# Tuning an antibody against a NIPSNAP domain-containing protein

The target is a NIPSNAP domain-containing protein: MITCCIQYTIDPWKVEDFERYAKAWPPLIERCGGDLIGYYLPKEGANNFALALINFASLADYEKYRERLSADADAIENIRQMKESGCILVESRSFLRKV

The starting design is an antibody Fv, the variable domains of a heavy chain (HC) and a light chain (LC): VH: QVQLVQSGAEVKKPGASVKVSCKASGYTFTRGLINWVRQAPGQGLEWMGWINPQFGPTNYAQKVQGRVTMTADTSTSTAYMDLRSLRSDDTAVYYCARARLIDYTFAMDVWGQGTTVTVSS VL: DIVMTQTPLSLSVTPGQPASISCKSSQSVVHSGGETYLYWYLQKPGQPPQLLIYKASTRFSGVPDRFSGSGSGTDFTLKISRVEAEDVGIYYCMQQVQRPYTFGQGTKVEIK

Structure prediction before any mutation:
């Protein structure tokens, strides 16, 4: 069991665009084989940080998941809308183990 | 017209397996999840799992994990549910249901007619 | 597993009168993204279930406006403002926030 941790630096003036992006992911992630823990948006403190956590059984399963996402029409459209808005400035991925 | 047509009733002995088919028509088969839900006589509904026909990922309820295999054949637009090591408490009507994406959620909006599986010694 | 508890389990209604069904979940059915993954289904006699309500309060296409869903968190209600003969059957609530997806026990609605 591994956790994909996605850390976002977002444009703080485009949080609504990021929220739309994040809200579209749960069903798409699930049908492509990811186990989404959740999306977390700024509440207090830093206004430009967001987080997503997704569980996978293995890195091999993560690789298959990425292939499926790249071919999923609704996922492709969600990414296109995010890029058009410019709400994500930096995205960083880490693969963690739970203890 | 969106339609799911299931295979006919089955009578099985304990320890056997059953494979129920669910043929889809009237929509793009790869654009919906196929859920399997069962209903024991006089009882409520029990979700068993789903399959994504486009890519193959499955999700099974823990209660049937290890005994169930869900598959899909995109060339025939048919989903299958194979339940092994049958027990008398597996006696139920088995439904397939298409879930499609509606407003950020999956909803089971089309159901098959049901397949009665009877497990008796 | 999230347990879904419906009350009442049986309801006998005079035609044209309102009906109300409660559904309580053992845990919140609000997903981390803010959407409520709460559904209502009707199973008419001899038929498969049919979708009535999704996201707690949104009527599915073709469902008459006499059906309304409400509630939040763990407490949900389905109301039928004027029960008709075609509304007879068993009503189930269901959650999809956590696997396994679970249904309530069902509420049988009958006409007096």
């Amino acid at each position: 069991m591994i956790t994909c941790c996605i850390q976002y630096t977002i444009d703080p003036w485009k949080v609504e665009d990021f929220e739309r992006y994040a809200k579209a992911w749960p069903p798409l992630i699930e049908r492509c084989g990811g186990d989404l823990i959740g999306y977390y948006l700024p509440k207090e403190g830093a206004n430009n940080f967001a987080l997503a956590l997704i569980n996978f059984a293995s890195l091999a399963d993560y690789e298959k998941y990425r292939e499926r996402l790249s071919a999923d029409a609704d996922a492709i459209e969600n990414i296109r809308q995010m890029k058009e808005s410019g709400c994500i400035l930096v995205e960083s991925r880490s693969f963690l183990r739970k203890v | 017209q969106v339609q799911l047509v299931q295979s006919g009733a089955e009578v099985k002995k304990p320890g056997a397996s059953v494979k129920v088919s669910c043929k889809a028509s009237g929509y793009t088969f790869t654009r919906g999840l196929i859920n399997w839900v069962r209903q024991a006589p006089g009882q409520g509904l029990e979700w068993m799992g789903w399959i994504n026909p486009q890519f193959g990922p499955t999700n099974y309820a823990q209660k049937v994990q290890g005994r169930v295999t869900m598959t899909a054949d995109t060339s025939t637009s048919t989903a299958y549910m194979d339940l092994r090591s049958l027990r008398s408490d597996d006696t139920a009507v088995y439904y397939c249901a298409r879930a499609r994406l509606i407003d950020y959620t999956f909803a089971m909006d089309v159901w098959g007619q049901g397949t009665t599986v009877t497990v008796s010694s | 597993d999230i347990v879904m508890t419906q009350t009442p389990l049986s309801l006998s209604v005079t035609p044209g009168q309102p009906a109300s069904i409660s559904c309580k979940s053992s845990q919140s059915v609000v997903h981390s993204g803010g959407e409520t993954y709460l559904y209502w289904y009707l199973q008419k006699p001899g038929q498969p279930p049919q979708l009535l309500i999704y996201k707690a309060s949104t009527r599915f296409s073709g469902v008459p406006d006499r059906f309304s869903g409400s509630g939040s968190g763990t407490d949900f209600t389905l109301k039928i403002s004027r029960v008709e003969a075609e509304d007879v059957g068993i009503y189930y609530c269901m959650q999809q926030v956590q696997r396994p997806y679970t249904f309530g026990q069902g509420t049988k609605v009958e006409i007096k």

Every structure and outcome here comes from prediction, not from measurement. Numbering runs sequentially along each chain, and binder residues are marked HC or LC.

The Fv sits on a mostly helical surface. HC L101, HC Y104 and HC F106, in CDR-H3, together cover target K23, A24, P27, R31 and D74. In CDR-H2, HC N52 hydrogen-bonds to the backbone of target R31, and HC F55 lies against target C32, R68, A71 and D72. HC R31 forms a salt bridge with target D74, while LC R99 and LC Y101 converge on target E30.

## Candidate 1: HC L33->F and HC F55->W

There is reason to expect that HC L33->F with HC F55->W makes binding much weaker than in the starting design. The leucine rests on target R31 and the original phenylalanine on the patch around target A71. With both enlarged, no reliable pose emerges. Crowding is plausible, though neither change can be singled out.

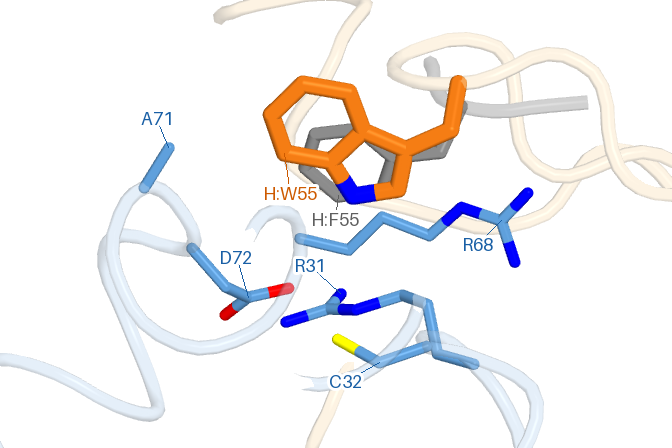
HC F55->W near target R31, C32, R68, A71 and D72, with the old side chain gray, the new one orange and the target blue. These views use one predicted model apiece and draw its polar contacts as dashes; only those that persist from model to model count as bonds in the text.

## Candidate 2: HC F106->Y

HC F106->Y makes for a worse predicted binder than the start. The phenylalanine lies against target P27 and R31, and tyrosine adds only a hydroxyl. That group may lack room or a hydrogen-bond partner, but the new complex is too uncertain to tell.

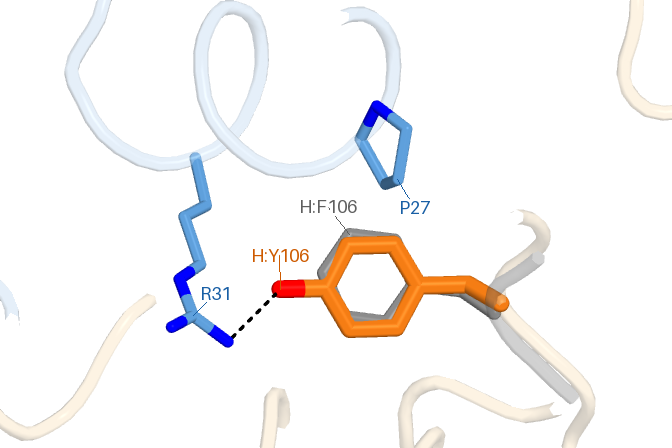
HC F106->Y beside target P27 and R31.

## Candidate 3: HC Y104->D and HC F106->E

For binding, HC Y104->D with HC F106->E is predicted to be highly detrimental. The starting rings cover target K23, A24, P27 and R31, whereas the acidic version has no dependable placement. Despite the lysine and arginine, this stretch may need nonpolar cover more than opposite charges.

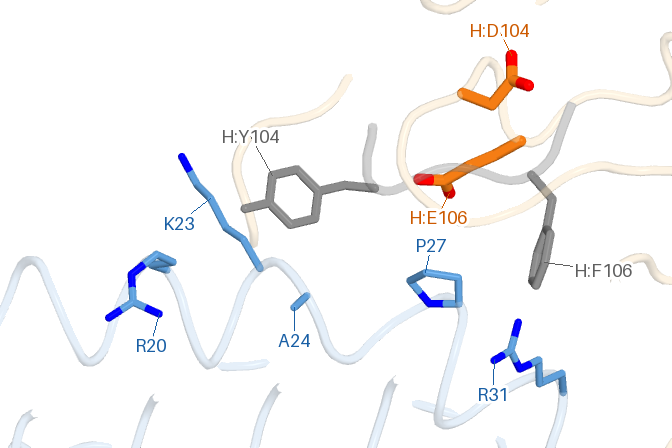
HC Y104->D and HC F106->E with target R20, K23, A24, P27 and R31.

## Candidate 4: HC R31->N

With HC R31->N, the modelled binder grips the target about the same. Asparagine gives up the salt bridge to target D74 and finds no lasting replacement, suggesting that this charge pair contributes little. The starting design remains the best design so far.

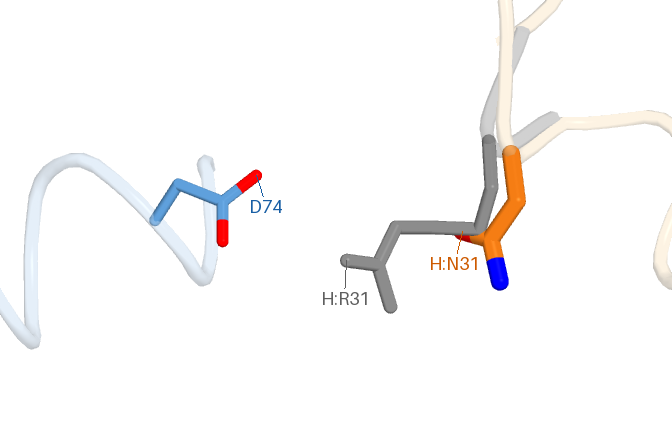
HC R31->N and target D74.

## Candidate 5: HC N52->I

With HC N52->I, predictions suggest the binder may well bind far less avidly. Isoleucine's side chain cannot make asparagine's hydrogen bond to the backbone of target R31, and no trustworthy pose is found. The lost bond or the branched shape could be responsible.

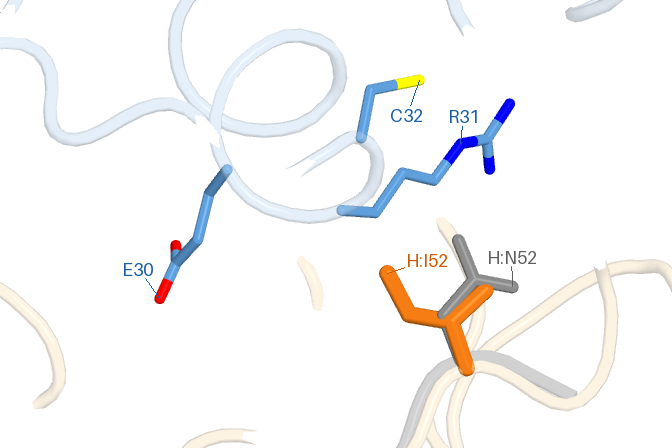
HC N52->I, laid onto the earlier design's pose, near target E30, R31 and C32.

## Candidate 6: HC F106->L

There is reason to expect that HC F106->L makes binding stronger. Phenylalanine touches both target P27 and R31, while leucine keeps only the proline. Losing a contact does not explain a gain, but a smaller, still hydrophobic side chain may fit more comfortably against the helix. This becomes the best design so far.

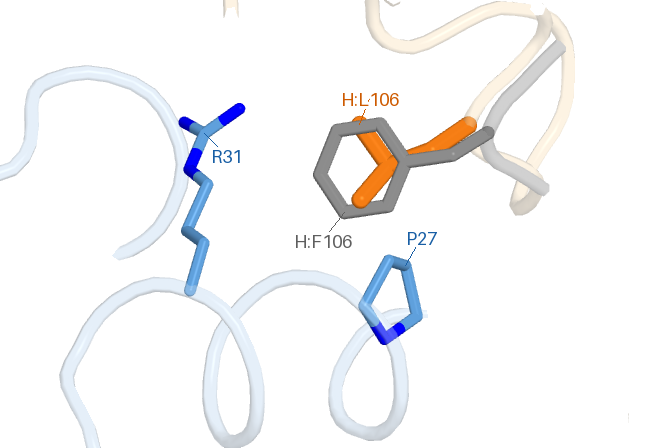
HC F106->L beside target P27 and R31.

## Candidate 7: LC G33->L

LC G33->L makes for an essentially unchanged binder in prediction. Glycine only grazes target K23 and P26. Leucine reaches target A22, K23 and Y39, and LC E35 gains a salt bridge to target K23. The extra contacts bring no evident benefit, so the glycine stays.

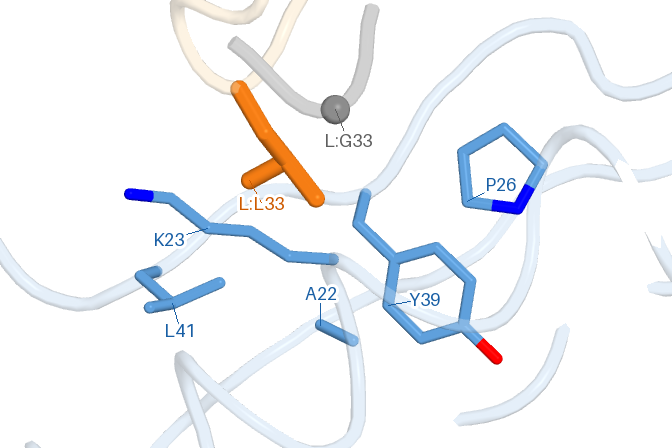
LC G33->L among target A22, K23, P26, Y39 and L41.

## Candidate 8: HC N52->Y and HC F55->D

HC N52->Y with HC F55->D is detrimental to computed binding. Tyrosine leans on target R31 and hydrogen-bonds to target D72, but the backbone bond is gone. Aspartate retains only target R68 from the phenylalanine's patch, and LC S32 leaves target G38. New contacts elsewhere with target R31, A71 and A73 apparently fail to compensate.

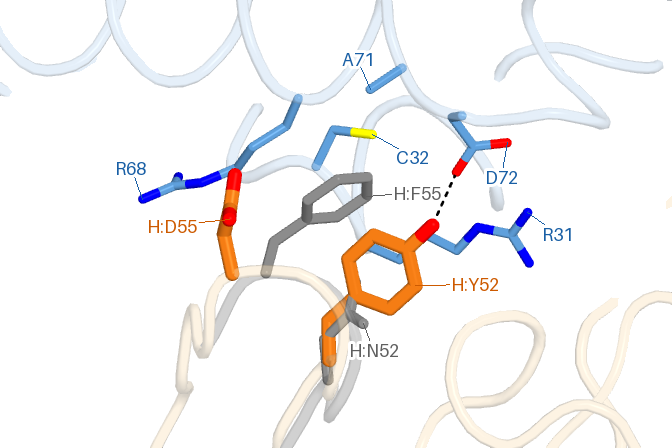
HC N52->Y and HC F55->D with target R31, C32, R68, A71 and D72.

## Candidate 9: HC N52->S and HC Y104->F

With HC N52->S and HC Y104->F, the binder is predicted to grip far worse, and its placement becomes unreliable. Serine may be too short to reach the backbone of target R31, while the ring that sits on target A24 loses its hydroxyl. Either change could be the costly one.

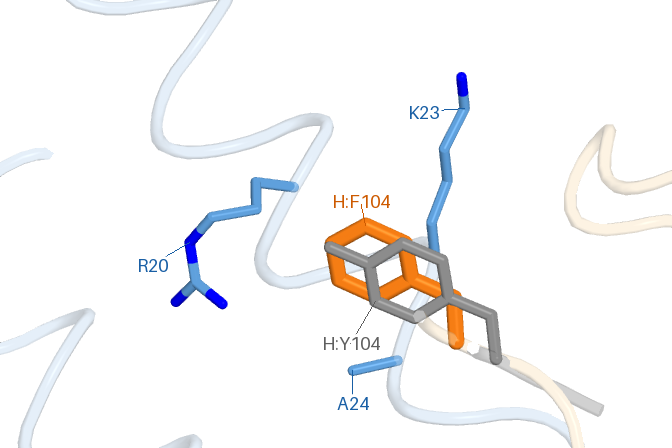
HC Y104->F near target R20, K23 and A24.

## Candidate 10: HC P57->L and LC S32->T

With HC P57->L and LC S32->T, the modelled binder may well bind far more avidly. Where proline touches target R68, leucine settles on target C32, a good hydrophobic partner. Threonine keeps serine's contact with target G38 and adds a methyl group. Either could improve the fit, so the credit cannot be divided. Both join HC L106 in the best design so far.

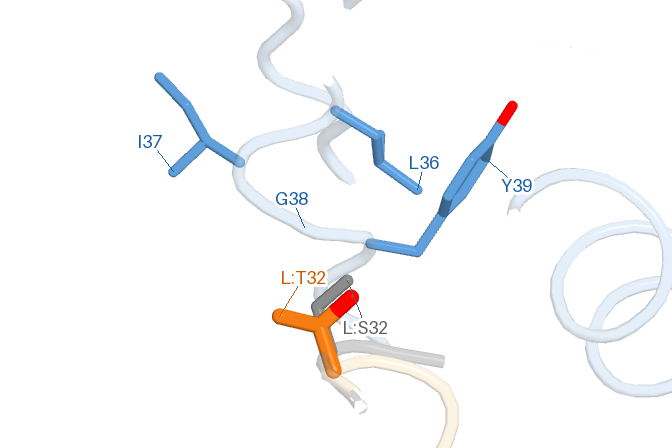
LC S32->T alongside target L36, I37, G38 and Y39.

## Candidate 11: HC Q54->N and HC L101->R

HC Q54->N with HC L101->R can be expected to make binding weaker. The shorter asparagine loses glutamine's hydrogen bond to the backbone of target A71. Arginine reaches target L28 and forms a salt bridge with target D74, but abandons leucine's contact with target P27. The new charge pair seems not to repay those losses.

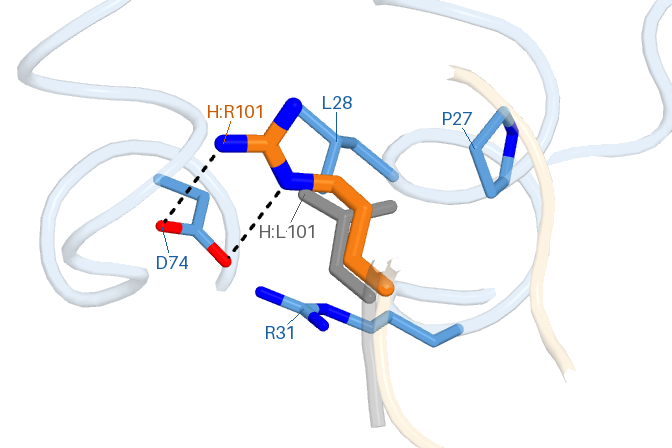
HC L101->R among target P27, L28, R31 and D74.

## Candidate 12: LC H31->I

LC H31->I makes for a binder of about the same predicted strength. Histidine rests on target P26, whereas isoleucine only brushes it and the target strand from L36 to G38. Meanwhile LC T32 gains a backbone-to-backbone hydrogen bond with target Y39 and contact with target Y40, perhaps evening the trade. The change is not kept.

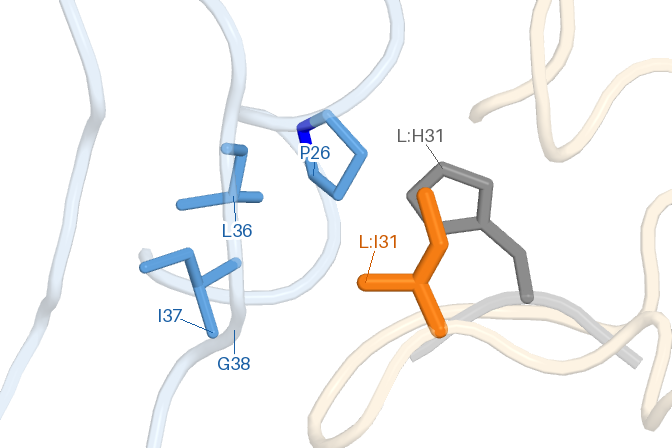
LC H31->I near target P26, L36, I37 and G38.

## Candidate 13: HC R31->H and LC H31->I

For modelled binding, HC R31->H with LC H31->I is neutral. The LC contacts rearrange as in the previous candidate. The new HC histidine loses arginine's hold on target A73 and D74, and HC F55 slips off target D72. Again the salt bridge looks dispensable. Neither change is carried forward.

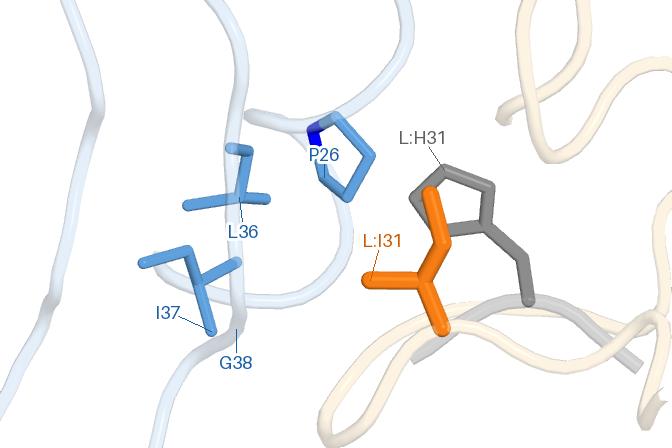
LC H31->I in this pairing, with target P26, L36, I37 and G38.

## Candidate 14: HC R31->W and HC L106->V

With HC R31->W and HC L106->V, the computed grip is far worse. Tryptophan drops the contacts with target A73 and D74 and finds no stable partner. Valine still touches target P27, though being shorter than leucine and branched nearer the backbone, it may fill the space poorly. This pair alone cannot apportion the cost.

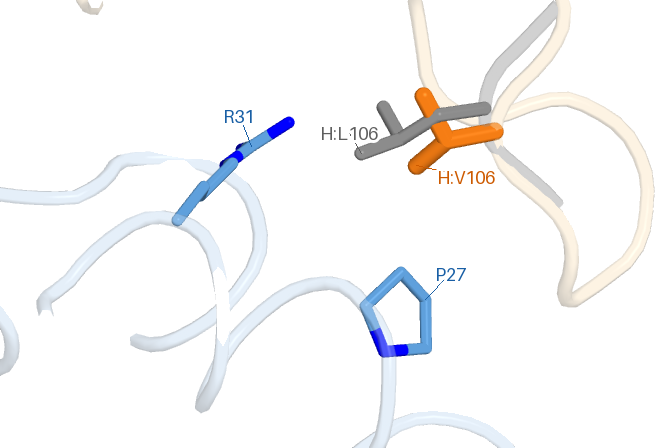
HC L106->V beside target P27 and R31.

## Candidate 15: HC F55->R and LC Y37->W

With HC F55->R and LC Y37->W, the binder may well bind less avidly, going by the prediction. Arginine keeps target R68 and pairs with target E67, but leaves target A71 and D72. HC Q54 switches its hydrogen bond from the backbone of target A71 to that of R68. Tryptophan presses on target P27, which tyrosine only skims, while LC H31 loses target P26. Both changes may displace more than they add.

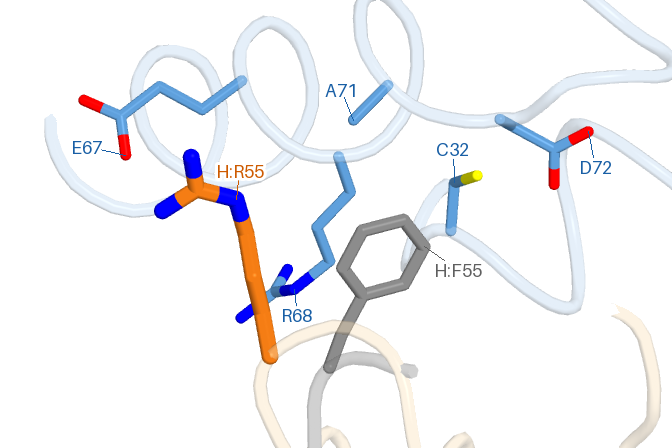
HC F55->R with target C32, E67, R68, A71 and D72.

## Candidate 16: HC L57->P and LC Y101->H

There is reason to expect that HC L57->P with LC Y101->H makes binding much weaker. The restored proline trades target C32 for R68, and histidine loses tyrosine's hydrogen bond to target E30. HC Q54 also loses its bond to target A71. New hydrogen bonds from HC W50 to target E30 and from LC T32 to target Y39 seem insufficient. The effect of HC L57 is again entangled with a second change.

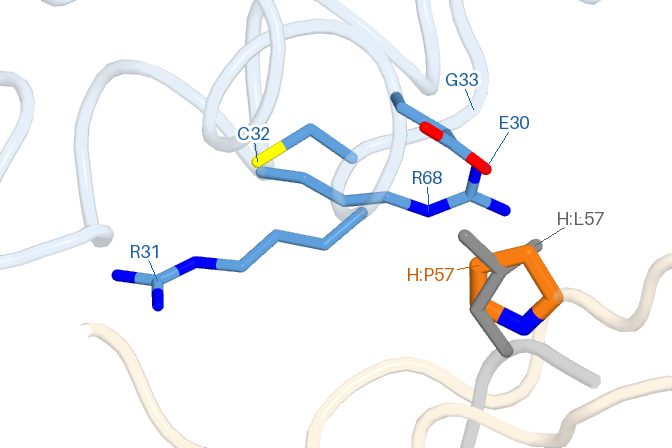
HC L57->P near target E30, R31, C32, G33 and R68.

## Candidate 17: HC R31->W

HC R31->W alone makes for a worse predicted binder. Tryptophan leaves target A73 and D74 and merely grazes target R31. Since asparagine and histidine shed the salt bridge harmlessly, bulk is the likelier problem. The steeper fall in candidate 14 suggests that HC L106->V adds its own cost there.

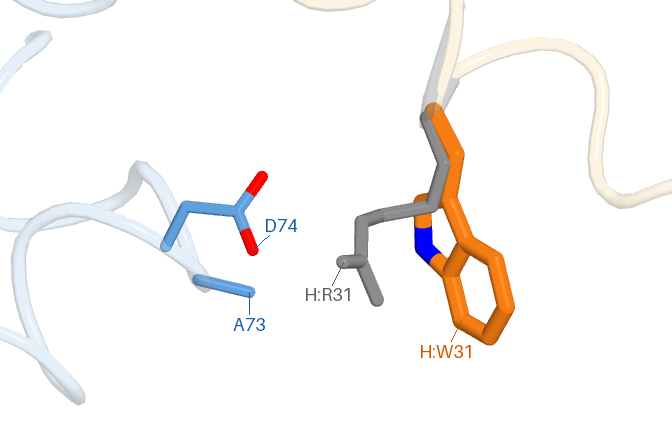
HC R31->W with target A73 and D74.

## Candidate 18: HC W50->L and HC L101->H

HC W50->L with HC L101->H is computed to be strongly detrimental to binding. The new leucine loses tryptophan's contact with target R31. Histidine only skims target P27 and R31, where HC L101 sits against target P27 and D74. The pose shifts and HC F55 leaves target D72, possibly because two nonpolar supports weaken at once.

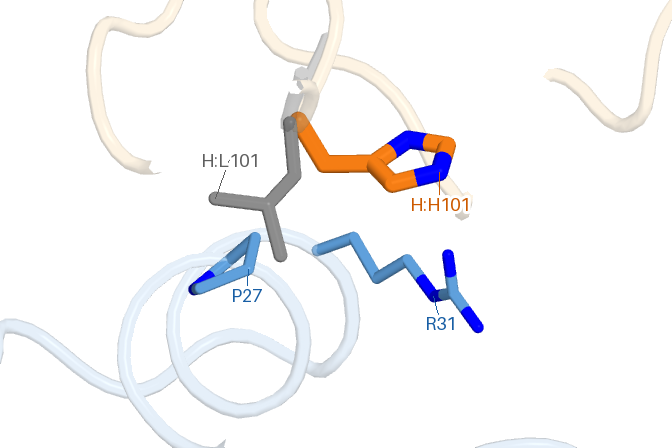
HC L101->H near target P27 and R31, with the old binder laid onto the new pose.

## The final design

The best design overall is candidate 10, carrying HC P57->L, HC F106->L and LC S32->T. It is predicted to bind far better than the start, with a confidently modelled interface.

Its sequence is: VH: QVQLVQSGAEVKKPGASVKVSCKASGYTFTRGLINWVRQAPGQGLEWMGWINPQFGLTNYAQKVQGRVTMTADTSTSTAYMDLRSLRSDDTAVYYCARARLIDYTLAMDVWGQGTTVTVSS VL: DIVMTQTPLSLSVTPGQPASISCKSSQSVVHTGGETYLYWYLQKPGQPPQLLIYKASTRFSGVPDRFSGSGSGTDFTLKISRVEAEDVGIYYCMQQVQRPYTFGQGTKVEIK

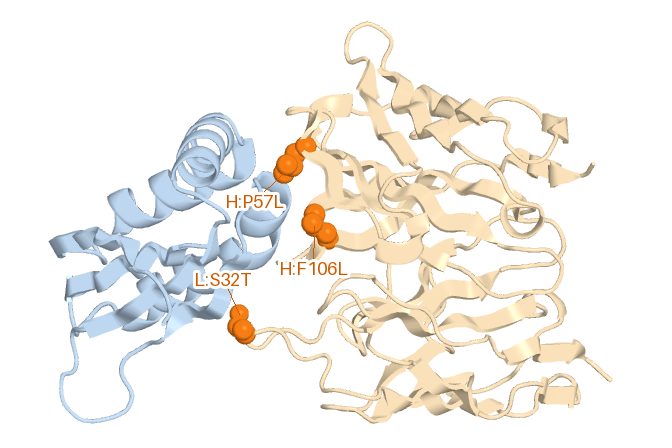
The final complex, with the target pale blue, the binder pale orange and side chains that differ from the start as orange spheres.

## What this target wants from a binder

The predictions favor well-fitted nonpolar cover along the target helix from K23 to C32. HC L101 and HC L106 meet target P27, HC Y104 covers target K23 and A24, and HC L33 and HC W50 rest on target R31. Leucine is the best side chain tried at HC 106. HC L57 on target C32 and LC T32 on target G38 are favored as a pair.

They also favor keeping the HC N52 amide on the backbone of target R31. Paired changes give less direct support to an aromatic HC F55, to HC Q54 reaching the backbone of target A71, and to LC Y101 hydrogen-bonding with target E30, which also forms a salt bridge with the untested LC R99.

HC 31, LC 31 and LC 33 tolerate some substitution without predicted gain. The predictions argue against tryptophan at HC 31, tyrosine at HC 106, replacing HC N52, and trading nonpolar contacts for charges, even when a new salt bridge forms.